# Mutational notes on a nanobody against *Selenomonas* single-stranded DNA-binding protein

## Target site and starting design

The most distinctive feature of this site is a helix phenylalanine that offers an aromatic face to the binder. The target is a single-stranded DNA-binding protein from *Selenomonas*, and the sequence used may be one domain of it. The binder is a nanobody. Structures and outcomes alike are computed, by comparing modelled interfaces; nothing here is measured.

Target sequence: MNIWSGSGRLTKEPEVRYTKAGTCVCRLNIAVDDGYGEKKQTYFLPVTVWDKFGEVCSRSLVKGQKVTIAGKIAQHSYEKDGMKRSAIEIIAREVEFGEKPKGYTGSMDDDGREIPGHIVSDDDIPF

Starting design: QVQLQESGGGLVQAGGSLRLSCAASAAINNRYAMGWYRQAPGKERAAAAAAFIGYKDYAADSVKGRFTISRDNAKNTVYLQMNSLKPEDTAVYYCAAYLLRYGGEEYWGQGTQVTVSS

Predicted structure:
């Protein structure tokens, strides 16, 4: 069993990249609070959203917006500065959109016909 | 299954305004992204060829703030307010709903024609 669920707020705008096969990879960076008062901890968690689901999330969510996510934890390895490294990420299976940040007026992206982004290899998606 | 019906299209002169409506047959909640797309003249009326405008509660962007998306919860309806229309805005406009999960289904309306004359 590999399940993660939680709620948080986006710390920045969604980031989008495409694999060589044209598959969308969307990164959501969320701040998740756990606990109360002086015992409160804030975790900064990377969430990956694939394919059409990722495209929709990238065009719908804004910095500071609350989300509730259900998914799983995945780990991957990569190399940086000649060193092998590993990172943990959440792979989203479901997202529920929450409240937008105060003062949001509702602006639209001008990307229309195609999802913006750059083609990357699957080996180079470290986020 | 969700059924979507667009209305409010028609002929308008450049500089004019229109409001498009999208009525959903079932309650749309925070588990759905509601969006607007358009297909330019001479293109197939297929969702895959339609250009993205925006989702419910998020601004459509192709027109630099001329378009505004809003909703009426009591009527289960999403609106696209189009102002300062230009001939290049001539298209079939579609409403769509996407279930916010991996492999989620996407539902489309039949489209409504907007024609902007010069």
């Amino acid at each position: 069993m590999n399940i993660w669920s939680g709620s948080g707020r986006l710390t920045k705008e969604p980031e989008v990249r495409y694999t060589k096969a044209g598959t969308c990879v969307c990164r959501l960076n969320i701040a998740v609070d756990d606990g109360y008062g002086e015992k409160k901890q804030t975790y900064f968690l990377p969430v990956t959203v694939w394919d059409k689901f990722g495209e929709v999330c990238s065009r719908s969510l804004v910095k500071g917006q609350k989300v509730t996510i259900a998914g799983k934890i995945a780990q991957h390895s990569y190399e940086k500065d000649g060193m092998k490294r590993s990172a943990i990420e959440i792979i989203a299976r479901e997202v529920e959109f929450g409240e937008k940040p105060k003062g949001y007026t509702g602006s639209m992206d001008d990307d229309g016909r195609e999802i913006p982004g750059h083609i990357v290899s699957d080996d180079d998606i470290p986020f | 299954q969700v059924q979507l019906q667009e209305s409010g299209g028609g002929l308008v002169q450049a500089g004019g305004s229109l409001r498009l409506s999208c009525a959903a047959s079932a309650a749309i909640n925070n588990r759905y992204a509601m969006g607007w797309y358009r297909q330019a003249p001479g293109k197939e009326r297929a969702a895959a060829a339609a250009a993205f405008i925006g989702y419910k509660d998020y601004a459509a962007d192709s027109v630099k703030g001329r378009f505004t998306i809003s909703r009426d919860n009591a009527k289960n309806t999403v609106y696209l307010q189009m102002n300062s229309l230009k001939p290049e805005d001539t298209a079939v406009y579609y409403c769509a709903a996407y279930l916010l999960r991996y492999g989620g289904e996407e539902y489309w309306g039949q489209g409504t024609q907007v024609t902007v004359s010069s």

Both chains are numbered sequentially from the first residue shown, not by an antibody scheme.

The phenylalanine is the target's F53. Beside it on the helix lie K52, V56 and R59, and next to the helix runs a strand, R93 to F97, in which charged and hydrophobic residues alternate. In the starting model, three binder residues form backbone hydrogen bonds to this strand: N30 (CDR1) to F97, L100 (CDR3) to V95 and Y102 (CDR3) to R93. The side chains of Y98, L100 and Y102 surround F53, and Y102 also hydrogen-bonds to D51. The binder's E106 forms a salt bridge with K52, R101 lies against E94, R31 lies against E96, and F52 and Y55 (CDR2) contact R59.

Each design below is compared with the reference, meaning the best design so far. The starting design is the first reference.

## Y to I at position 98

The effect of Y to I at position 98 on binding, judged against the reference, is predicted to be a large reduction. The reference is unchanged. Y98 sits in CDR3, where its ring contacts the target's K52, F53 and V56. With isoleucine, the model finds no reliable placement for the binder. The probable reason is the loss of aromaticity: isoleucine is hydrophobic but has no flat ring to set against F53.

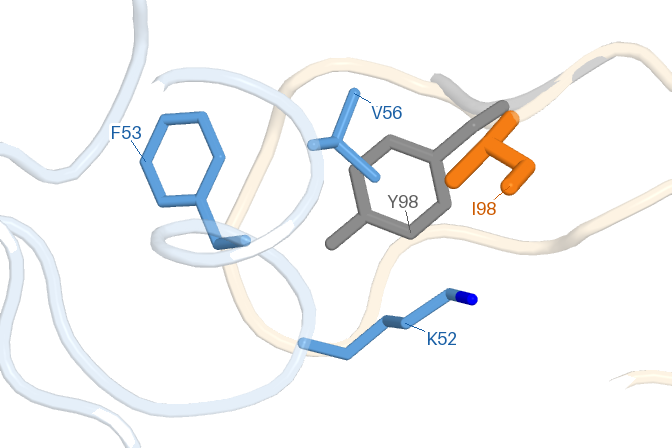
Y98I in orange over the original tyrosine in gray, laid onto the earlier design's pose, with target residues K52, F53 and V56 in blue. These views use one predicted model apiece and draw its polar contacts as dashes; a bond that most other predictions lack is treated as absent in the text.

## F to Y at position 52, L to E at position 100, Y to D at position 102

Predicted affinity for the target after F to Y at position 52, L to E at position 100 and Y to D at position 102: strongly reduced. None of the three is kept. In the reference, F52 touches R59, L100 covers F53 and F97, and Y102 contacts W50, D51 and F53. The triple mutant has no trustworthy pose. Two of the mutations put acidic side chains where hydrophobic or aromatic ones met the target, which probably disfavors the contact with F53. The share of each mutation cannot be separated.

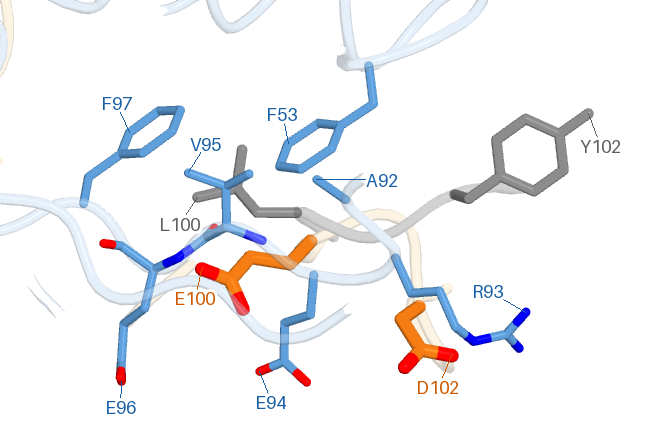
L100E and Y102D, with target residues F53, A92, R93, E94, V95, E96 and F97.

## G to A at position 54, D to N at position 57

G to A at position 54 with D to N at position 57 appears to improve binding to the target, as predicted, and by a clear margin. Both mutations are carried forward into a new reference. In CDR2, G54 had no lasting contact and D57 only grazed the target's K100 and Y104. Now A54 touches M108, while N57 forms a backbone hydrogen bond to R59 and its side chain bonds to the backbone of S60 and to Y104. The pose shifts as well, bringing Y58 against R59 and K56 close to K100, a neighbor of like charge. Asparagine's neutral amide may suit this polar patch better than a carboxylate, though the two mutations were made together.

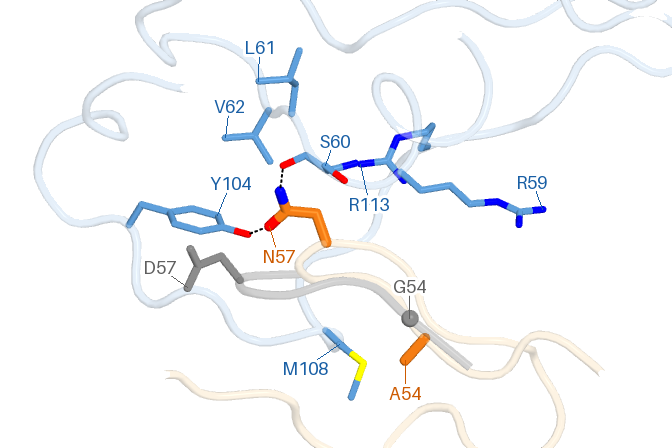
D57N and G54A, with the old binder laid onto the new pose and target residues R59, S60, L61, V62, Y104, M108 and R113.

## R to G at position 101

R to G at position 101 renders the binder much less potent at binding the target, according to the prediction. The mutation is dropped. R101 lies in CDR3 opposite the target's strand, and in the current reference it both contacts E94 and forms a salt bridge with it. Glycine has no side chain to do either, and the model loses its confident pose. The missing positive charge opposite E94 is the likeliest explanation.

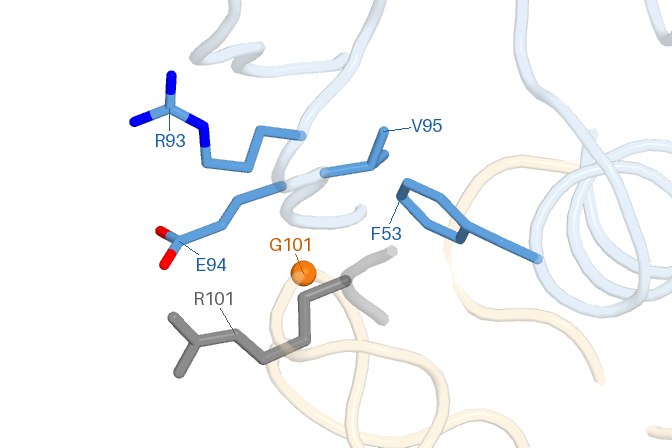
R101G laid onto the earlier design's pose, with target residues F53, R93, E94 and V95.

## A to Y at position 33, Y to D at position 58, Y to I at position 102

A to Y at position 33, Y to D at position 58 and Y to I at position 102 in the binder: likely a far poorer binder than the reference, by prediction. The reference stands. A33 (CDR1) lies lightly near V56, S60 and F97, Y58 (CDR2) rests on R59, and Y102 contacts W50, D51 and F53. No dependable pose remains after the change. Isoleucine at 102 cannot make the side-chain hydrogen bond to D51, which may contribute, but the design does not show which mutation matters most.

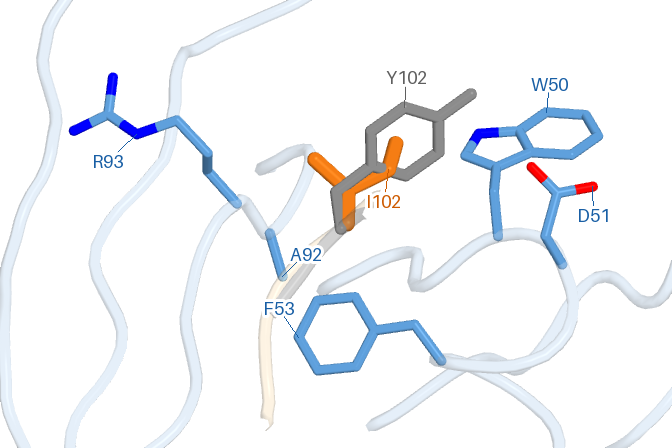
Y102I, with target residues W50, D51, F53, A92 and R93.

## N to E at position 30

N to E at position 30 is likely a setback, in the model's estimate, of moderate size. It is not carried forward. N30, in CDR1, meets the end of the target's strand at E96 and F97. Glutamate keeps the backbone hydrogen bond to F97 and the contacts with both residues, but loses the bond that asparagine's side chain made to the backbone of F97. The new negative charge beside E96 probably adds repulsion.

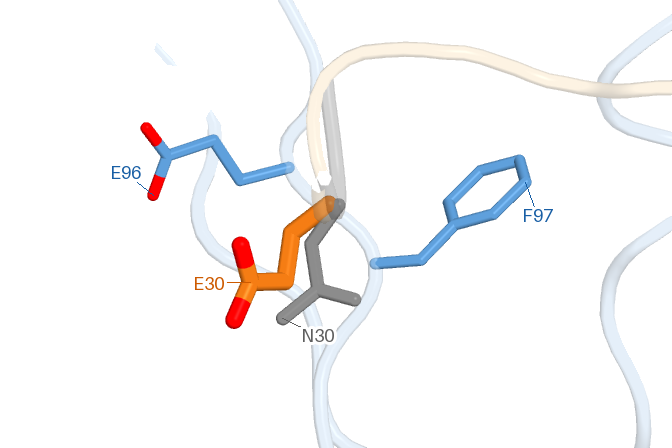
N30E, with target residues E96 and F97.

## N to D at position 57, R to K at position 101

The effect of N to D at position 57 with R to K at position 101 on binding, judged against the reference, is predicted to be a reduction, clear but not drastic. Neither is kept. D57 loses the hydrogen bonds that N57 made to R59, S60 and Y104, and merely grazes Y104 and G106. K101 still touches E94 but without the salt bridge. The pose moves, and Y55 and K56 lose their contacts with R59 and K100. The lost bonds at 57 again suggest that this spot prefers a neutral amide to an acid, though the lysine may share the blame.

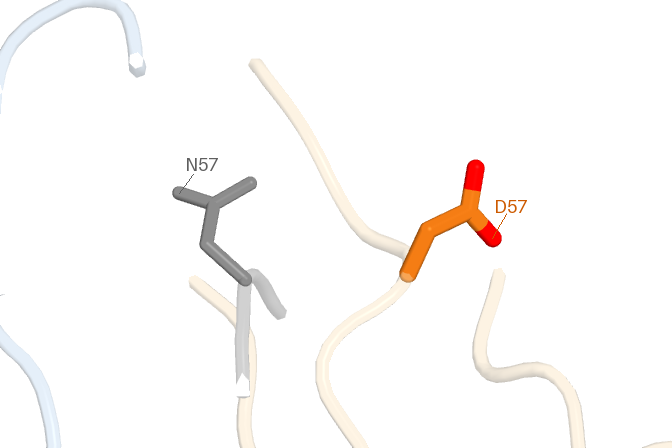
N57D, with the old binder laid onto the new pose and no target residue close enough to be drawn.

## F to I at position 52, L to I at position 100

Predicted affinity for the target after F to I at position 52 and L to I at position 100: greatly reduced. The reference does not change. I52 still touches R59. I100 contacts F53 and F97 but no longer forms the backbone hydrogen bond to V95. In the shifted pose Y102 gains contact with R93 but loses its bond to D51, and CDR1 loosens from E96 and F97. Isoleucine is as hydrophobic as leucine but branches closer to the backbone, so shape rather than polarity may be at fault.

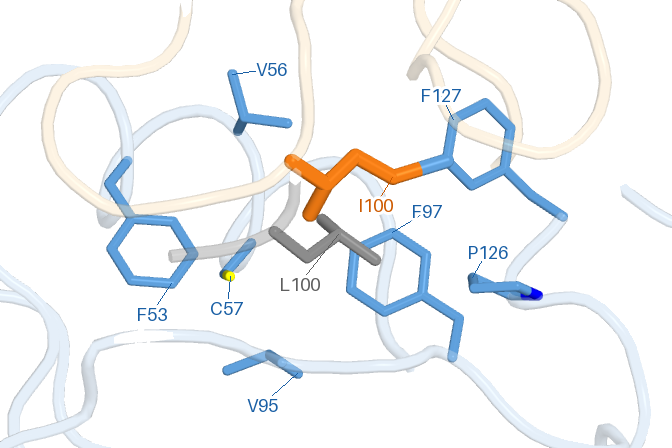
L100I, with target residues F53, V56, C57, V95, F97, P126 and F127.

## Y to F at position 32, F to V at position 52, K to Y at position 56

Y to F at position 32, F to V at position 52 and K to Y at position 56 together appear to improve binding to the target, as predicted, and clearly so. All three enter the new reference. Y32 had no steady contact, and F32 only brushes F97. V52 touches R59 more lightly than F52 did. The larger change is at 56, where lysine sat close to the target's K100. Tyrosine contacts S60 and K100 there and adds a backbone hydrogen bond to R59. Elsewhere, R31 gains a salt bridge with E96. Removing the like charge near K100 plausibly helps, but no design tests K56Y alone.

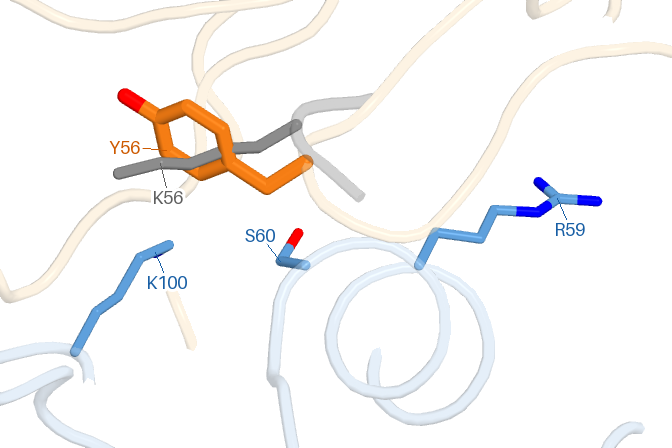
K56Y, with target residues R59, S60 and K100.

## A to D at position 33

A to D at position 33 renders the binder much less potent at binding the target, the model predicts. The mutation is discarded. A33, in CDR1, rests its small methyl group against the target's F97. With aspartate, no confident pose survives. As the only mutation made, it carries the whole effect, and a charged group facing a hydrophobic ring is the natural suspect.

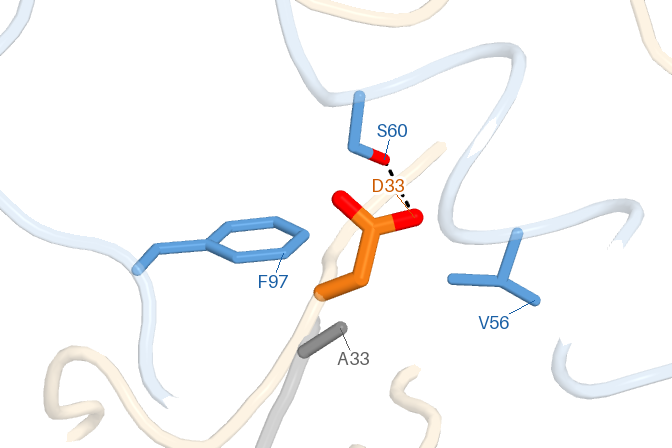
A33D, with target residues V56, S60 and F97.

## Y to H at position 55, L to I at position 100, R to Q at position 101

Y to H at position 55, L to I at position 100 and R to Q at position 101 in the binder: likely a far poorer binder than the reference, as modelled. Nothing is carried forward. Y55 contacts V56 and R59, L100 fits among F53, V95 and F97 with its backbone bonded to V95, and R101 lies against E94. The triple mutant gives no reliable pose. Glutamine lacks the positive charge that suits E94, which may be part of the cause.

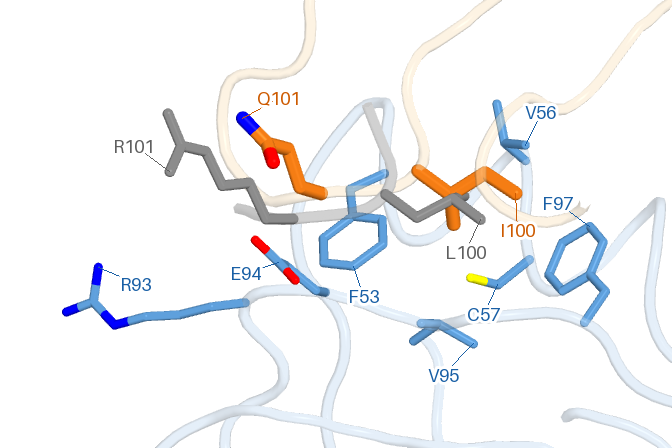
L100I and R101Q, with target residues F53, V56, C57, R93, E94, V95 and F97.

## A to I at position 33, Y to F at position 55

A to I at position 33 with Y to F at position 55 is likely a serious setback, by prediction. The reference stays as it was. I33 actually gains contact, touching V56 as well as F97, while F55 keeps V56 but loses R59. The pose shifts, and three bonds disappear elsewhere: R31 with E96, the backbone of N57 with R59, and the side chain of Y98 with the backbone of F53. The bulkier side chain at 33 may push the binder out of register, although F55 could also contribute.

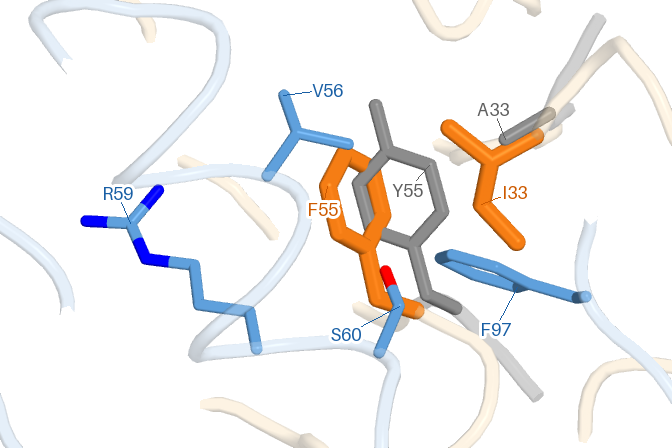
Y55F and A33I, with the old binder laid onto the new pose and target residues V56, R59, S60 and F97.

## N to F at position 30, R to Y at position 31, A to R at position 33

The effect of N to F at position 30, R to Y at position 31 and A to R at position 33 on binding, judged against the reference, is predicted to be a large reduction. None is retained. N30 bonds to F97 through both backbone and side chain, R31 forms a salt bridge with E96, and A33 touches F97. The altered CDR1 yields no confident pose. Neutral tyrosine cannot replace arginine's salt bridge, one probable loss among three changes.

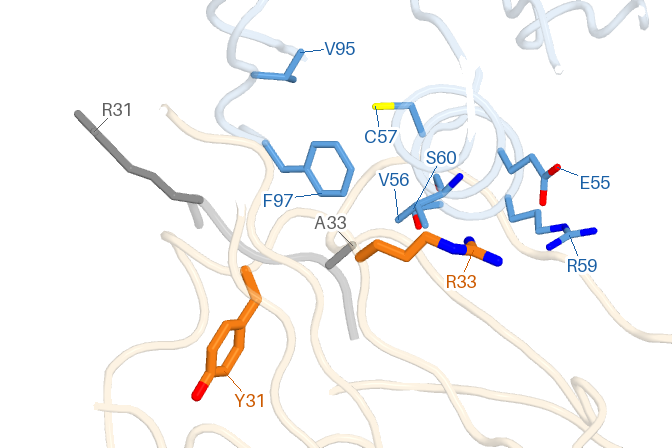
R31Y and A33R laid onto the earlier design's pose, with target residues E55, V56, C57, R59, S60, V95 and F97.

## Y to S at position 58

Predicted affinity for the target after Y to S at position 58: heavily reduced. The tyrosine is kept. Y58, in CDR2, lays its ring on the target's R59. Serine instead hydrogen-bonds to the backbone of R59, and N57 gains bonds to S60 and K100. Against that, N57 loses its bonds to R59 and L61, and R31 loses its salt bridge with E96. The single mutation suggests that the broad aromatic surface over R59 is worth more than a small polar group.

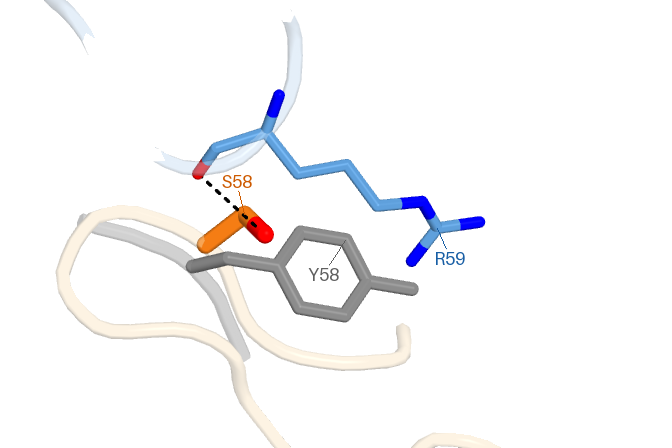
Y58S, with the old binder laid onto the new pose and target residue R59.

## I to V at position 53

I to V at position 53 appears to improve binding to the target, as predicted, by a clear margin. The mutation is carried forward. Position 53 lies in CDR2 and has no steady contact with the target before or after, so the contacts do not explain the gain. A subtle effect on the loop is possible but not shown.

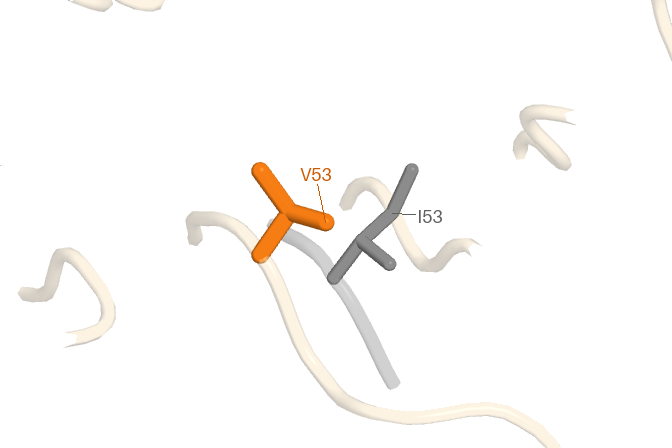
I53V, with no target residue close enough to be drawn.

## The resulting design

The best design overall is the last reference, which carries Y32F, F52V, I53V, G54A, K56Y and D57N. It is predicted to bind far better than the starting design, with a confident modelled interface.

Final design: QVQLQESGGGLVQAGGSLRLSCAASAAINNRFAMGWYRQAPGKERAAAAAAVVAYYNYAADSVKGRFTISRDNAKNTVYLQMNSLKPEDTAVYYCAAYLLRYGGEEYWGQGTQVTVSS

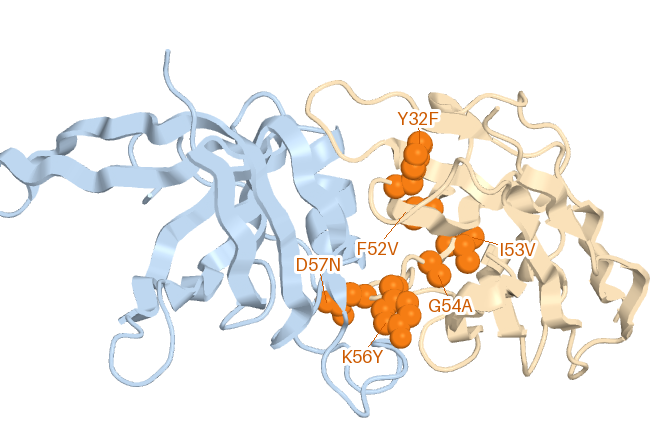
The whole final complex, with the target pale blue, the binder pale orange and the side chains that differ from the start as orange spheres.

## What this target wants from a binder

The predictions favor a CDR3 that keeps aromatic and hydrophobic side chains around F53. Y98 is the clearest case, since isoleucine alone fails there. Y102 and L100 also look important, though their replacements were always tested in company; even isoleucine for leucine featured only in losing designs. At 101, arginine suits E94: glycine alone is strongly disfavored, and lysine and glutamine appeared only in poorer combinations. E106, paired with K52, was never varied.

In CDR1, the predictions favor asparagine at 30, a positive charge at 31 facing E96, and a small, uncharged residue at 33. Aspartate at 33 fails alone, and larger residues there fell in combinations.

In CDR2, the predictions favor tyrosine at 58 over R59, and probably at 55 too. Asparagine at 57 and tyrosine at 56 accompany gains near S60, K100 and Y104, but neither was isolated. Position 52 seems to tolerate valine, and valine at 53 helps for reasons the contacts do not reveal.

What to avoid is acid beside E96 or F97, lysine close to K100, and the loss of aromatic rings over F53 or R59.